Antibody Fv variants against a bacterial cupin-superfamily mannose-6-phosphate isomerase

Target sequence: MKTTKTLFLLFTVIAIGFSACAQEDKRPLMGNSYGIINIEEYVTLLPKSHNGIIKDIRLLDREHAGVRIFRLYDEVPMHYHAKSDAYLYILNGKAEFYVADKGPVVAGRGDLLFWGKGTAHGNGKILEGPLDVLVFDAIARDPSDVIWVDPATQKKFLGN

Starting Fv: VH: QVQLQQWGAGLLKPSETLSLTCAVYGGSLRKPLWSWIRQPPGKGLEWIGEINVFGATLYNPSLKSRVTMSVDTSKNQFSLKVSSVTAADTAVYFCARVVMRGGYAYVWGKGTTVTVSS VL: QSVLTQPPSASGTPGQRVSISCSGSSSNIENNQVWWYQQLPGTAPKLLIFDDDERPSGVPDRFSGSKSGTSASLAISGLRSEDEADYYCAAEQFFTFTGVFGTGTKVTVL

Modelled complex:
Amino acid sequence: MKTTKTLFLLFTVIAIGFSACAQEDKRPLMGNSYGIINIEEYVTLLPKSHNGIIKDIRLLDREHAGVRIFRLYDEVPMHYHAKSDAYLYILNGKAEFYVADKGPVVAGRGDLLFWGKGTAHGNGKILEGPLDVLVFDAIARDPSDVIWVDPATQKKFLGN
Amino acid sequence: QVQLQQWGAGLLKPSETLSLTCAVYGGSLRKPLWSWIRQPPGKGLEWIGEINVFGATLYNPSLKSRVTMSVDTSKNQFSLKVSSVTAADTAVYFCARVVMRGGYAYVWGKGTTVTVSS
Amino acid sequence: QSVLTQPPSASGTPGQRVSISCSGSSSNIENNQVWWYQQLPGTAPKLLIFDDDERPSGVPDRFSGSKSGTSASLAISGLRSEDEADYYCAAEQFFTFTGVFGTGTKVTVL
């Protein structure tokens, strides 16, 4: 009955190889216009729990495009951006999303959501956590370019 | 143990450009964020901004028009420039290593005193 | 621009408990995590509390953090003379993702 023990040892070796995901990415490819980023390495930096709504990690900030990841912990109220289109690829999880006058629409791992500047969007319930999203902004998103649709939400987050 | 060593010009005239450098020992620039924080004499801490190894920056809105941060991966260093300085820029300037997840600084340089003559 | 407001000073005698408040808003403390720094005279700040109430390795458990609504608090129990320092809260602004510090509190040990 060595077949089961051999398979266990092979899975142990493979699991040690998967534990290499905890290894720091040391690939030396970085420049102004080129590079490689391991997205999952940065996903591991997102907190498992958070008392707020969202944690965001900025990765690239280029003239015509930005790259971010985020984790959602709660519902994001309806808002829009005046200057940037957004492209959201769901890395993990499943949630309700609202885009323009549509929703809730359920989106999960493997789905790409997108909207142009001026298009209102938000999310509802997180149905399966953690909800992790890779985002491309065109142009790179100015962090202050957030307009909340509900004036009460605007007052809450801007402090009047 | 990660250590930060910082240096730069300590005495400036109004309108000059402040330039500071922070060298990282015992660790690499990858993954953490790198930040500059300043403290005017007898006053509190003011966050200036942060930069990652890829050159992506985020600045204090009140300083954004005058601030540039940069990374030199070949030297394992990051730098701060503040243009058009005035007496209000007189402060101790700290570099810091910041955790990506929380944005909190957990390793600090010893500080560089910058004085802008009046 | 948002500011986290702290009392300018607090004091106690050795062995007492001192609490420092940090008042913010929905755009920072309520919807983000709070951290605290200790700054001994003439030195760089040192991380004391992160993620509202967590202590880094080497920080004594007599330092504790808490948060409720738009306010956070740092408590120092068993006050010692070496705790005489300036204390700053800090948080991230929700929608700008920029850092903000509290106004600072000088703790005096009597």

The site on the isomerase spanned a helix carrying E41, Y42 and L45, the strand residues I54 to D61, neighboring loops, and a hydrophobic patch around W148, F157 and L158. Binder residues are labelled heavy-chain or light-chain and numbered sequentially along each chain, without an antibody numbering scheme. Every structure and binding outcome here was computed, and none was measured. Each candidate was built on the running best, initially the starting Fv, and mutations were carried forward only where stated.

1. Light-chain E30W replaced a CDR-L1 glutamate that grazed target N51 and K156. The predicted call was no real change in binding. The tryptophan rested against target K156 while light-chain S26 lost its contact there, so one contact may simply have replaced another.

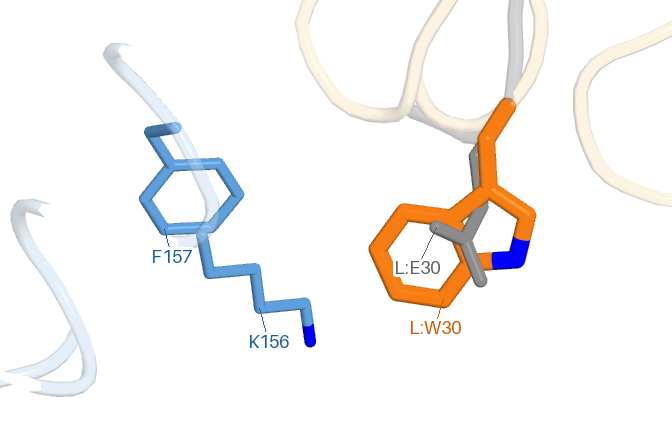
Light-chain E30W near target K156 and F157, with the old side chain gray, the new one orange and target residues blue. In every panel, a dashed line is a polar contact in that particular model; only those that persist from model to model count as bonds in the text.

2. Light-chain N31D changed a CDR-L1 residue whose backbone hydrogen-bonded to target H50. Between the variant and the running best, neither was predicted to bind better. The aspartate traded that bond for a salt bridge to target K156, and two more bridges appeared elsewhere. Such pairs may barely repay the cost of shedding water.

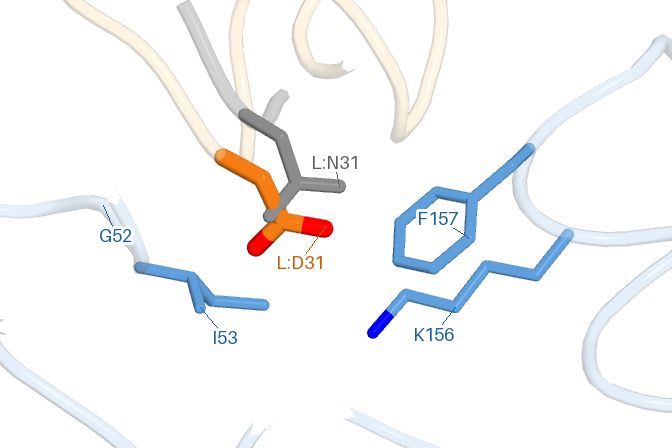
Light-chain N31D with target G52, I53, K156 and F157.

3. Light-chain F97L removed a CDR-L3 ring lying against target I54 and D56. The modelled Fv came out about as sticky as before. Leucine touched target D56 and R58, suggesting that a smaller hydrophobe could serve here.

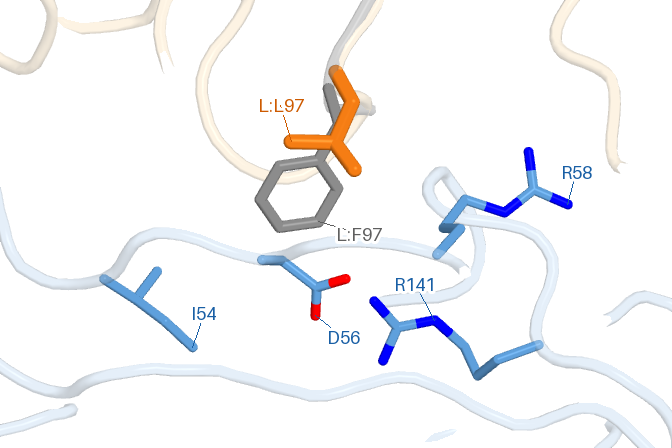
Light-chain F97L with target I54, D56, R58 and R141.

4. Heavy-chain R101E reversed the charge of a CDR-H3 residue lying across target L45, L46 and P47. The complex was predicted to be more stable, and this became the running best. Glutamate retained only the L45 contact, so the contacts did not explain the gain.

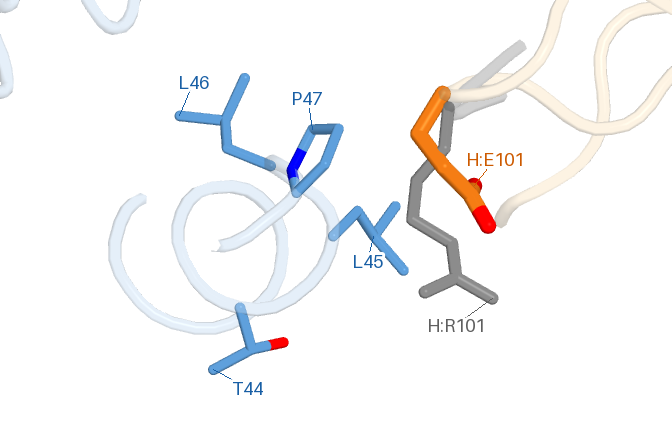
Heavy-chain R101E with target T44, L45, L46 and P47.

5. Heavy-chain R30H replaced a CDR-H1 arginine that formed salt bridges with target E24 and E41, hydrogen-bonded to D25 and Y42, and touched L29. The computed result was parity with the running best. Histidine touched only target P28, so the polar network was probably worth less than it looked.

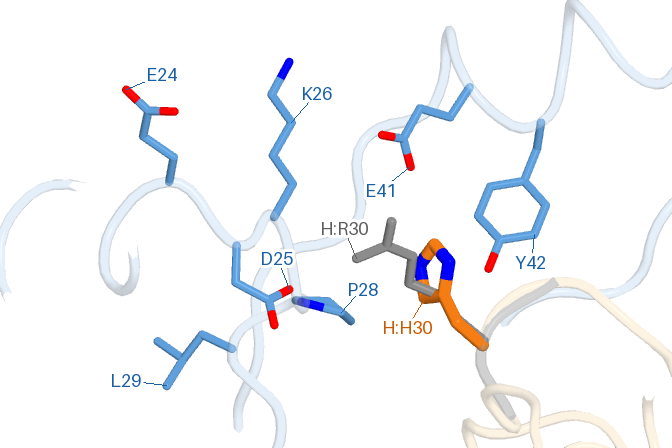
Heavy-chain R30H with target E24, D25, P28, E41 and Y42.

6. Heavy-chain E101D shortened the acid resting on target L45. Predicted affinity was essentially unaltered. Aspartate touched target L45 and P47 and bonded through its backbone to K55, though contacts elsewhere were lost. Either acid seemed acceptable.

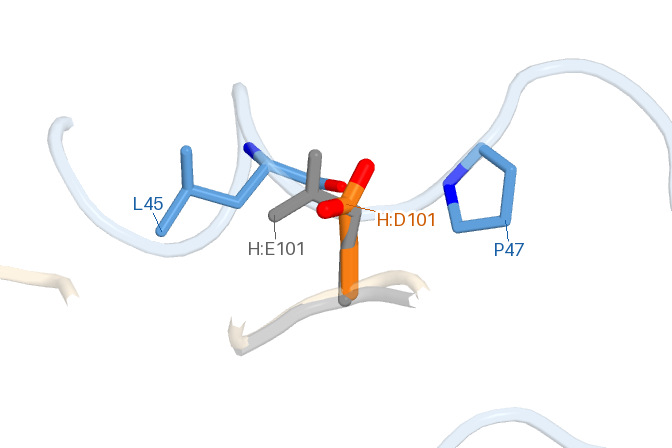
Heavy-chain E101D with target L45 and P47.

7. Heavy-chain P32Y and V53E changed a CDR-H1 proline with no persistent target contact and a CDR-H2 valine that brushed target L29 and M30. The prediction was enhanced binding, and both entered the running best. The glutamate hydrogen-bonded to target Y42, which heavy-chain K31 now touched too, and the backbone of heavy-chain framework T73 bonded to target R27. The tyrosine found no lasting partner but might have reshaped its loop, so neither mutation could take sole credit.

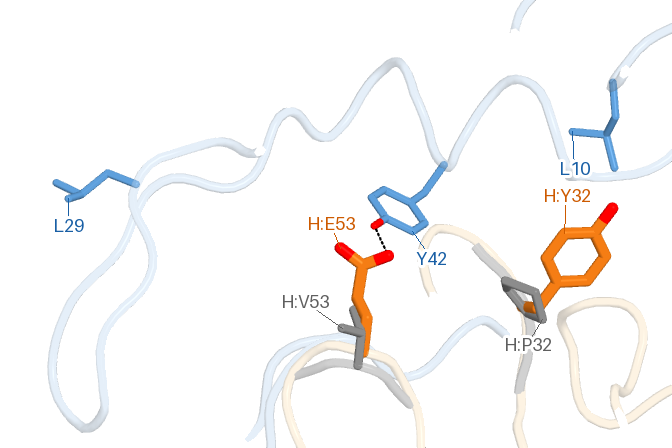
Heavy-chain P32Y and V53E with target L10, L29 and Y42.

8. Heavy-chain E53L put a hydrophobe in place of the glutamate bonded to target Y42. Of the two designs, the running best was the better predicted binder. Leucine only skimmed target P28 and Y42. Its side chain cannot accept a hydrogen bond, which suggested that the glutamate's bond mattered.

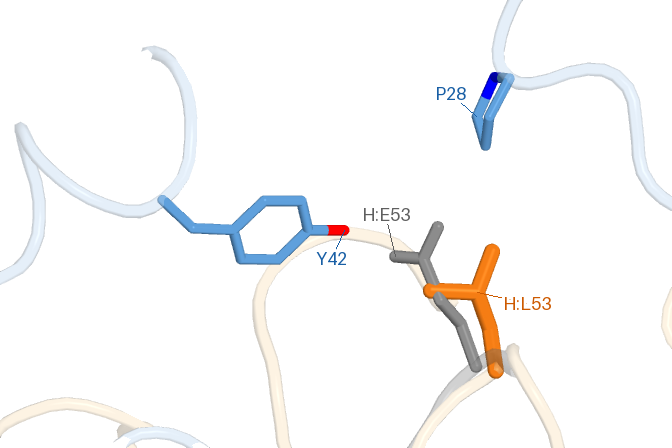
Heavy-chain E53L with target P28 and Y42.

9. Heavy-chain F54Y and T57V altered a CDR-H2 ring nestled among target M30, I37, Y42, L59 and L60, and a threonine just reaching target R58 and D61. The pair left the modelled Fv about equally sticky. Tyrosine kept the ring's contacts and added a hydrogen bond to target Y42, while valine stayed peripheral. The shared aromatic packing probably counted most.

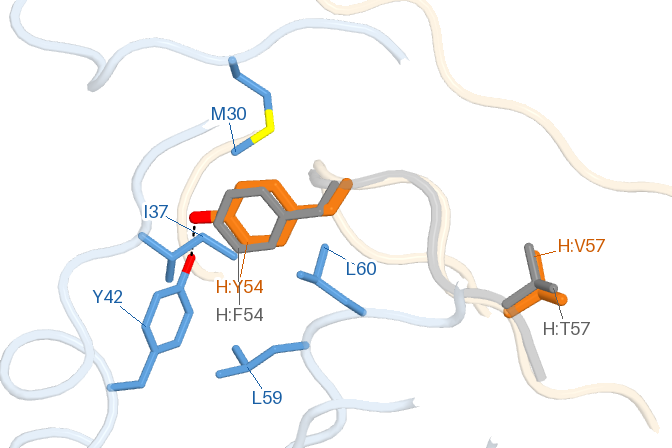
Heavy-chain F54Y and T57V with target M30, I37, Y42, L59 and L60.

10. Heavy-chain S28H and N52W replaced a CDR-H1 serine hydrogen-bonded to target D25 and a CDR-H2 asparagine bonded to the backbone of target R58 and L59. With both, the complex was expected to be less stable. Those bonds vanished, leaving histidine without a regular partner and tryptophan leaning on target R58. Leaving the strand's backbone unsatisfied was a plausible cost, but neither mutation was tested alone.

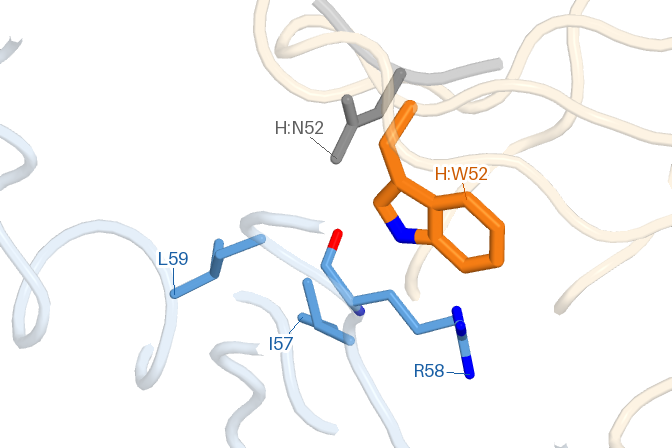
Heavy-chain N52W with target I57, R58 and L59.

11. Heavy-chain R30E reversed the charge of an arginine that by then touched target D25 and P28, bonded to the K26 backbone and paired with E41. Computed binding was on a par with the running best. Glutamate lay against target R27 instead, again suggesting that the salt bridge was dispensable.

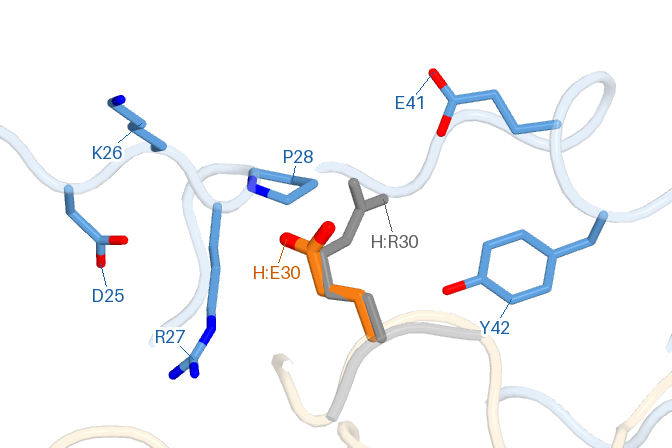
Heavy-chain R30E with target D25, K26, R27, P28 and E41.

12. Heavy-chain E101R and Y104Q changed a glutamate now only grazing target L45, L46, P47 and K55, and a CDR-H3 tyrosine with no sustained contact. Predicted affinity stayed about level. Arginine rested on target P47, glutamine remained unengaged, and light-chain N32 and E92 gained polar contacts with target K55. Opposing effects within the pair could not be excluded.

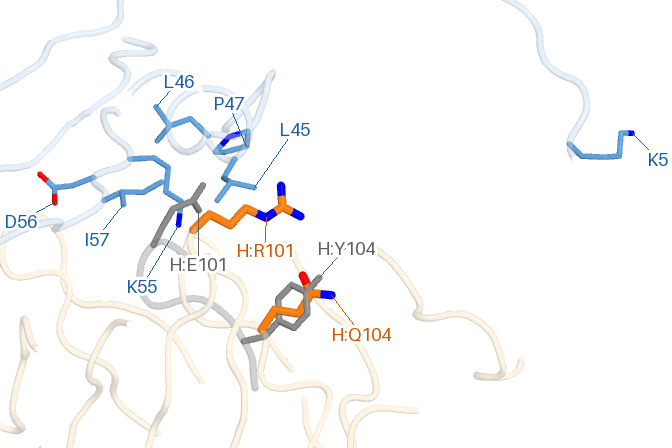
Heavy-chain E101R and Y104Q with target L45, L46, P47 and K55.

13. Light-chain E54Y changed a CDR-L2 residue with no consistent target partner. The predicted call was little effect on binding. Tyrosine found no partner either, probably because the position lay outside the working interface.

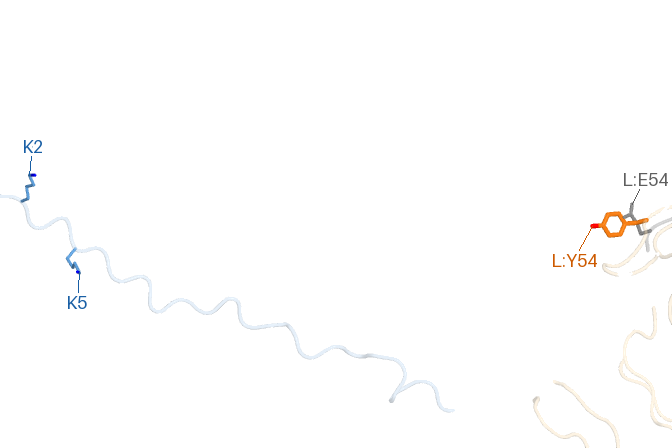
Light-chain E54Y with target K2 and K5.

14. Heavy-chain E53D shortened the acid bonded to target Y42, while light-chain F95L removed a CDR-L3 ring contacting target I54, V76, H79, V146 and W148. The predicted better binder was the running best. Aspartate kept the Y42 bond, and leucine preserved a backbone bond to target R141 but lost V76 and H79. Reduced hydrophobic packing was a reasonable suspect, although the shorter acid could also have contributed.

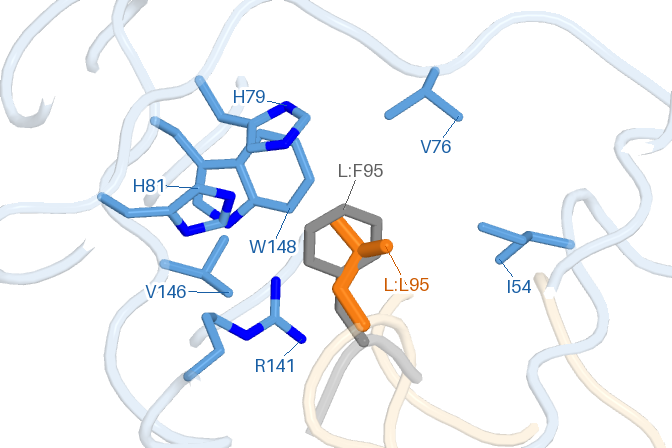
Light-chain F95L with target I54, V76, H79, V146 and W148.

15. Heavy-chain E101R, now alone, replaced the glutamate skimming target L45, L46, P47 and K55. The modelled Fv was neither clearly more nor less sticky. Arginine lay against target L45 and P47 and bonded to the T44 backbone. Glutamate's advantage in candidate 4 therefore seemed to depend on the surrounding sequence.

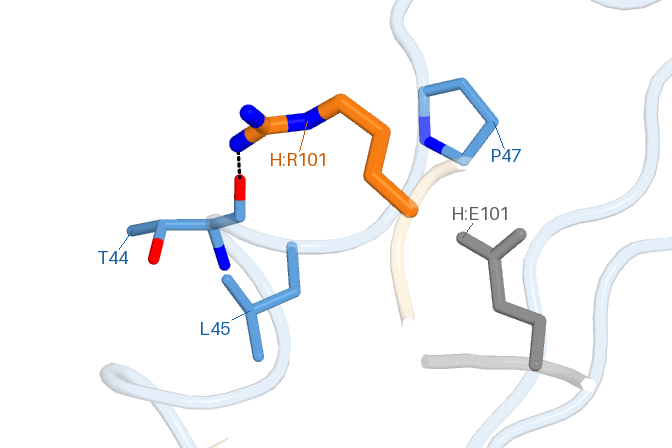
Heavy-chain E101R with target T44, L45 and P47, the old binder overlaid on the new pose.

16. Heavy-chain G102H added a side chain at a CDR-H3 position with no lasting target contact. The complex was predicted to be more stable, and the variant became the running best. Histidine only brushed target K55, but the heavy-chain M100 backbone now bonded to that lysine, light-chain N31 met target I53, and light-chain Q33 bonded to the target N51 backbone. Heavy-chain M100 lost target I57, and light-chain F95 lost target I54 and V76. The benefit was probably indirect, perhaps through a change in loop shape.

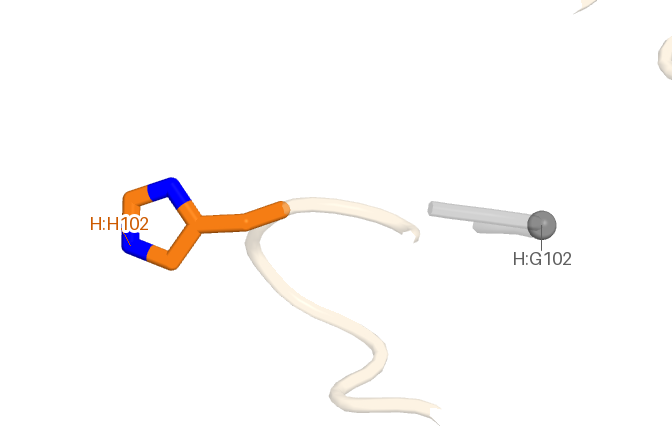
Heavy-chain G102H, the old binder overlaid on the new pose, with no target residue near enough to draw.

17. Heavy-chain L58F enlarged a CDR-H2 leucine resting on target P143. The computed result was a loss of binding relative to the running best. Phenylalanine kept that contact and added target R58, but light-chain Q33 lost its bond to the target N51 backbone. The extra bulk may have nudged the Fv out of position.

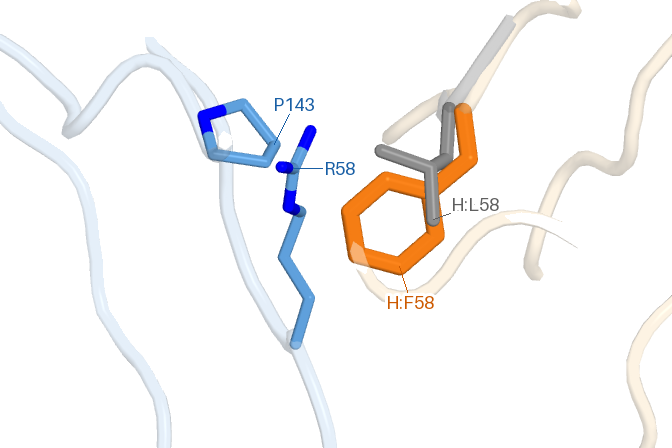
Heavy-chain L58F with target R58 and P143.

The best design overall was candidate 16, which carried heavy-chain P32Y, V53E, R101E and G102H and was predicted to bind far better than the start.

Final Fv: VH: QVQLQQWGAGLLKPSETLSLTCAVYGGSLRKYLWSWIRQPPGKGLEWIGEINEFGATLYNPSLKSRVTMSVDTSKNQFSLKVSSVTAADTAVYFCARVVMEHGYAYVWGKGTTVTVSS VL: QSVLTQPPSASGTPGQRVSISCSGSSSNIENNQVWWYQQLPGTAPKLLIFDDDERPSGVPDRFSGSKSGTSASLAISGLRSEDEADYYCAAEQFFTFTGVFGTGTKVTVL

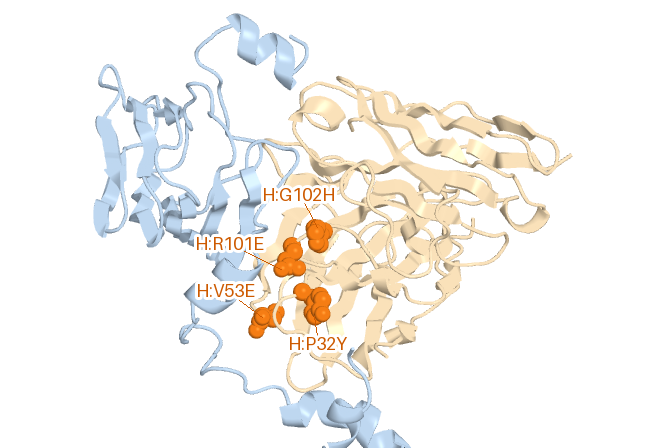
The whole final complex, with the target pale blue, the binder pale orange and side chains that differ from the start as orange spheres.

For this target, the predictions favored two hydrophobic contact areas with well-placed hydrogen bonds around them. On one side, an aromatic ring at heavy-chain 54 sat among target M30, I37, Y42, L59 and L60, with heavy-chain M100 against target Y42 and L45. On the other, light-chain F94 and F95 covered target W148 and F157. The best-supported polar choice was glutamate at heavy-chain 53, facing target Y42. The favored design also kept heavy-chain N52 against the target R58 and L59 backbone and light-chain Q33 against target H50 and N51, and it preferred histidine to glycine at heavy-chain 102.

The predictions argued against leucine at heavy-chain 53 and phenylalanine at heavy-chain 58. On the weaker evidence of paired mutations, they also discouraged bulk at heavy-chain 52 and loss of the ring at light-chain 95. Heavy-chain 30 tolerated varied side chains, heavy-chain 101 showed no consistent charge preference, and extra salt bridges alone were a poor guide to predicted binding.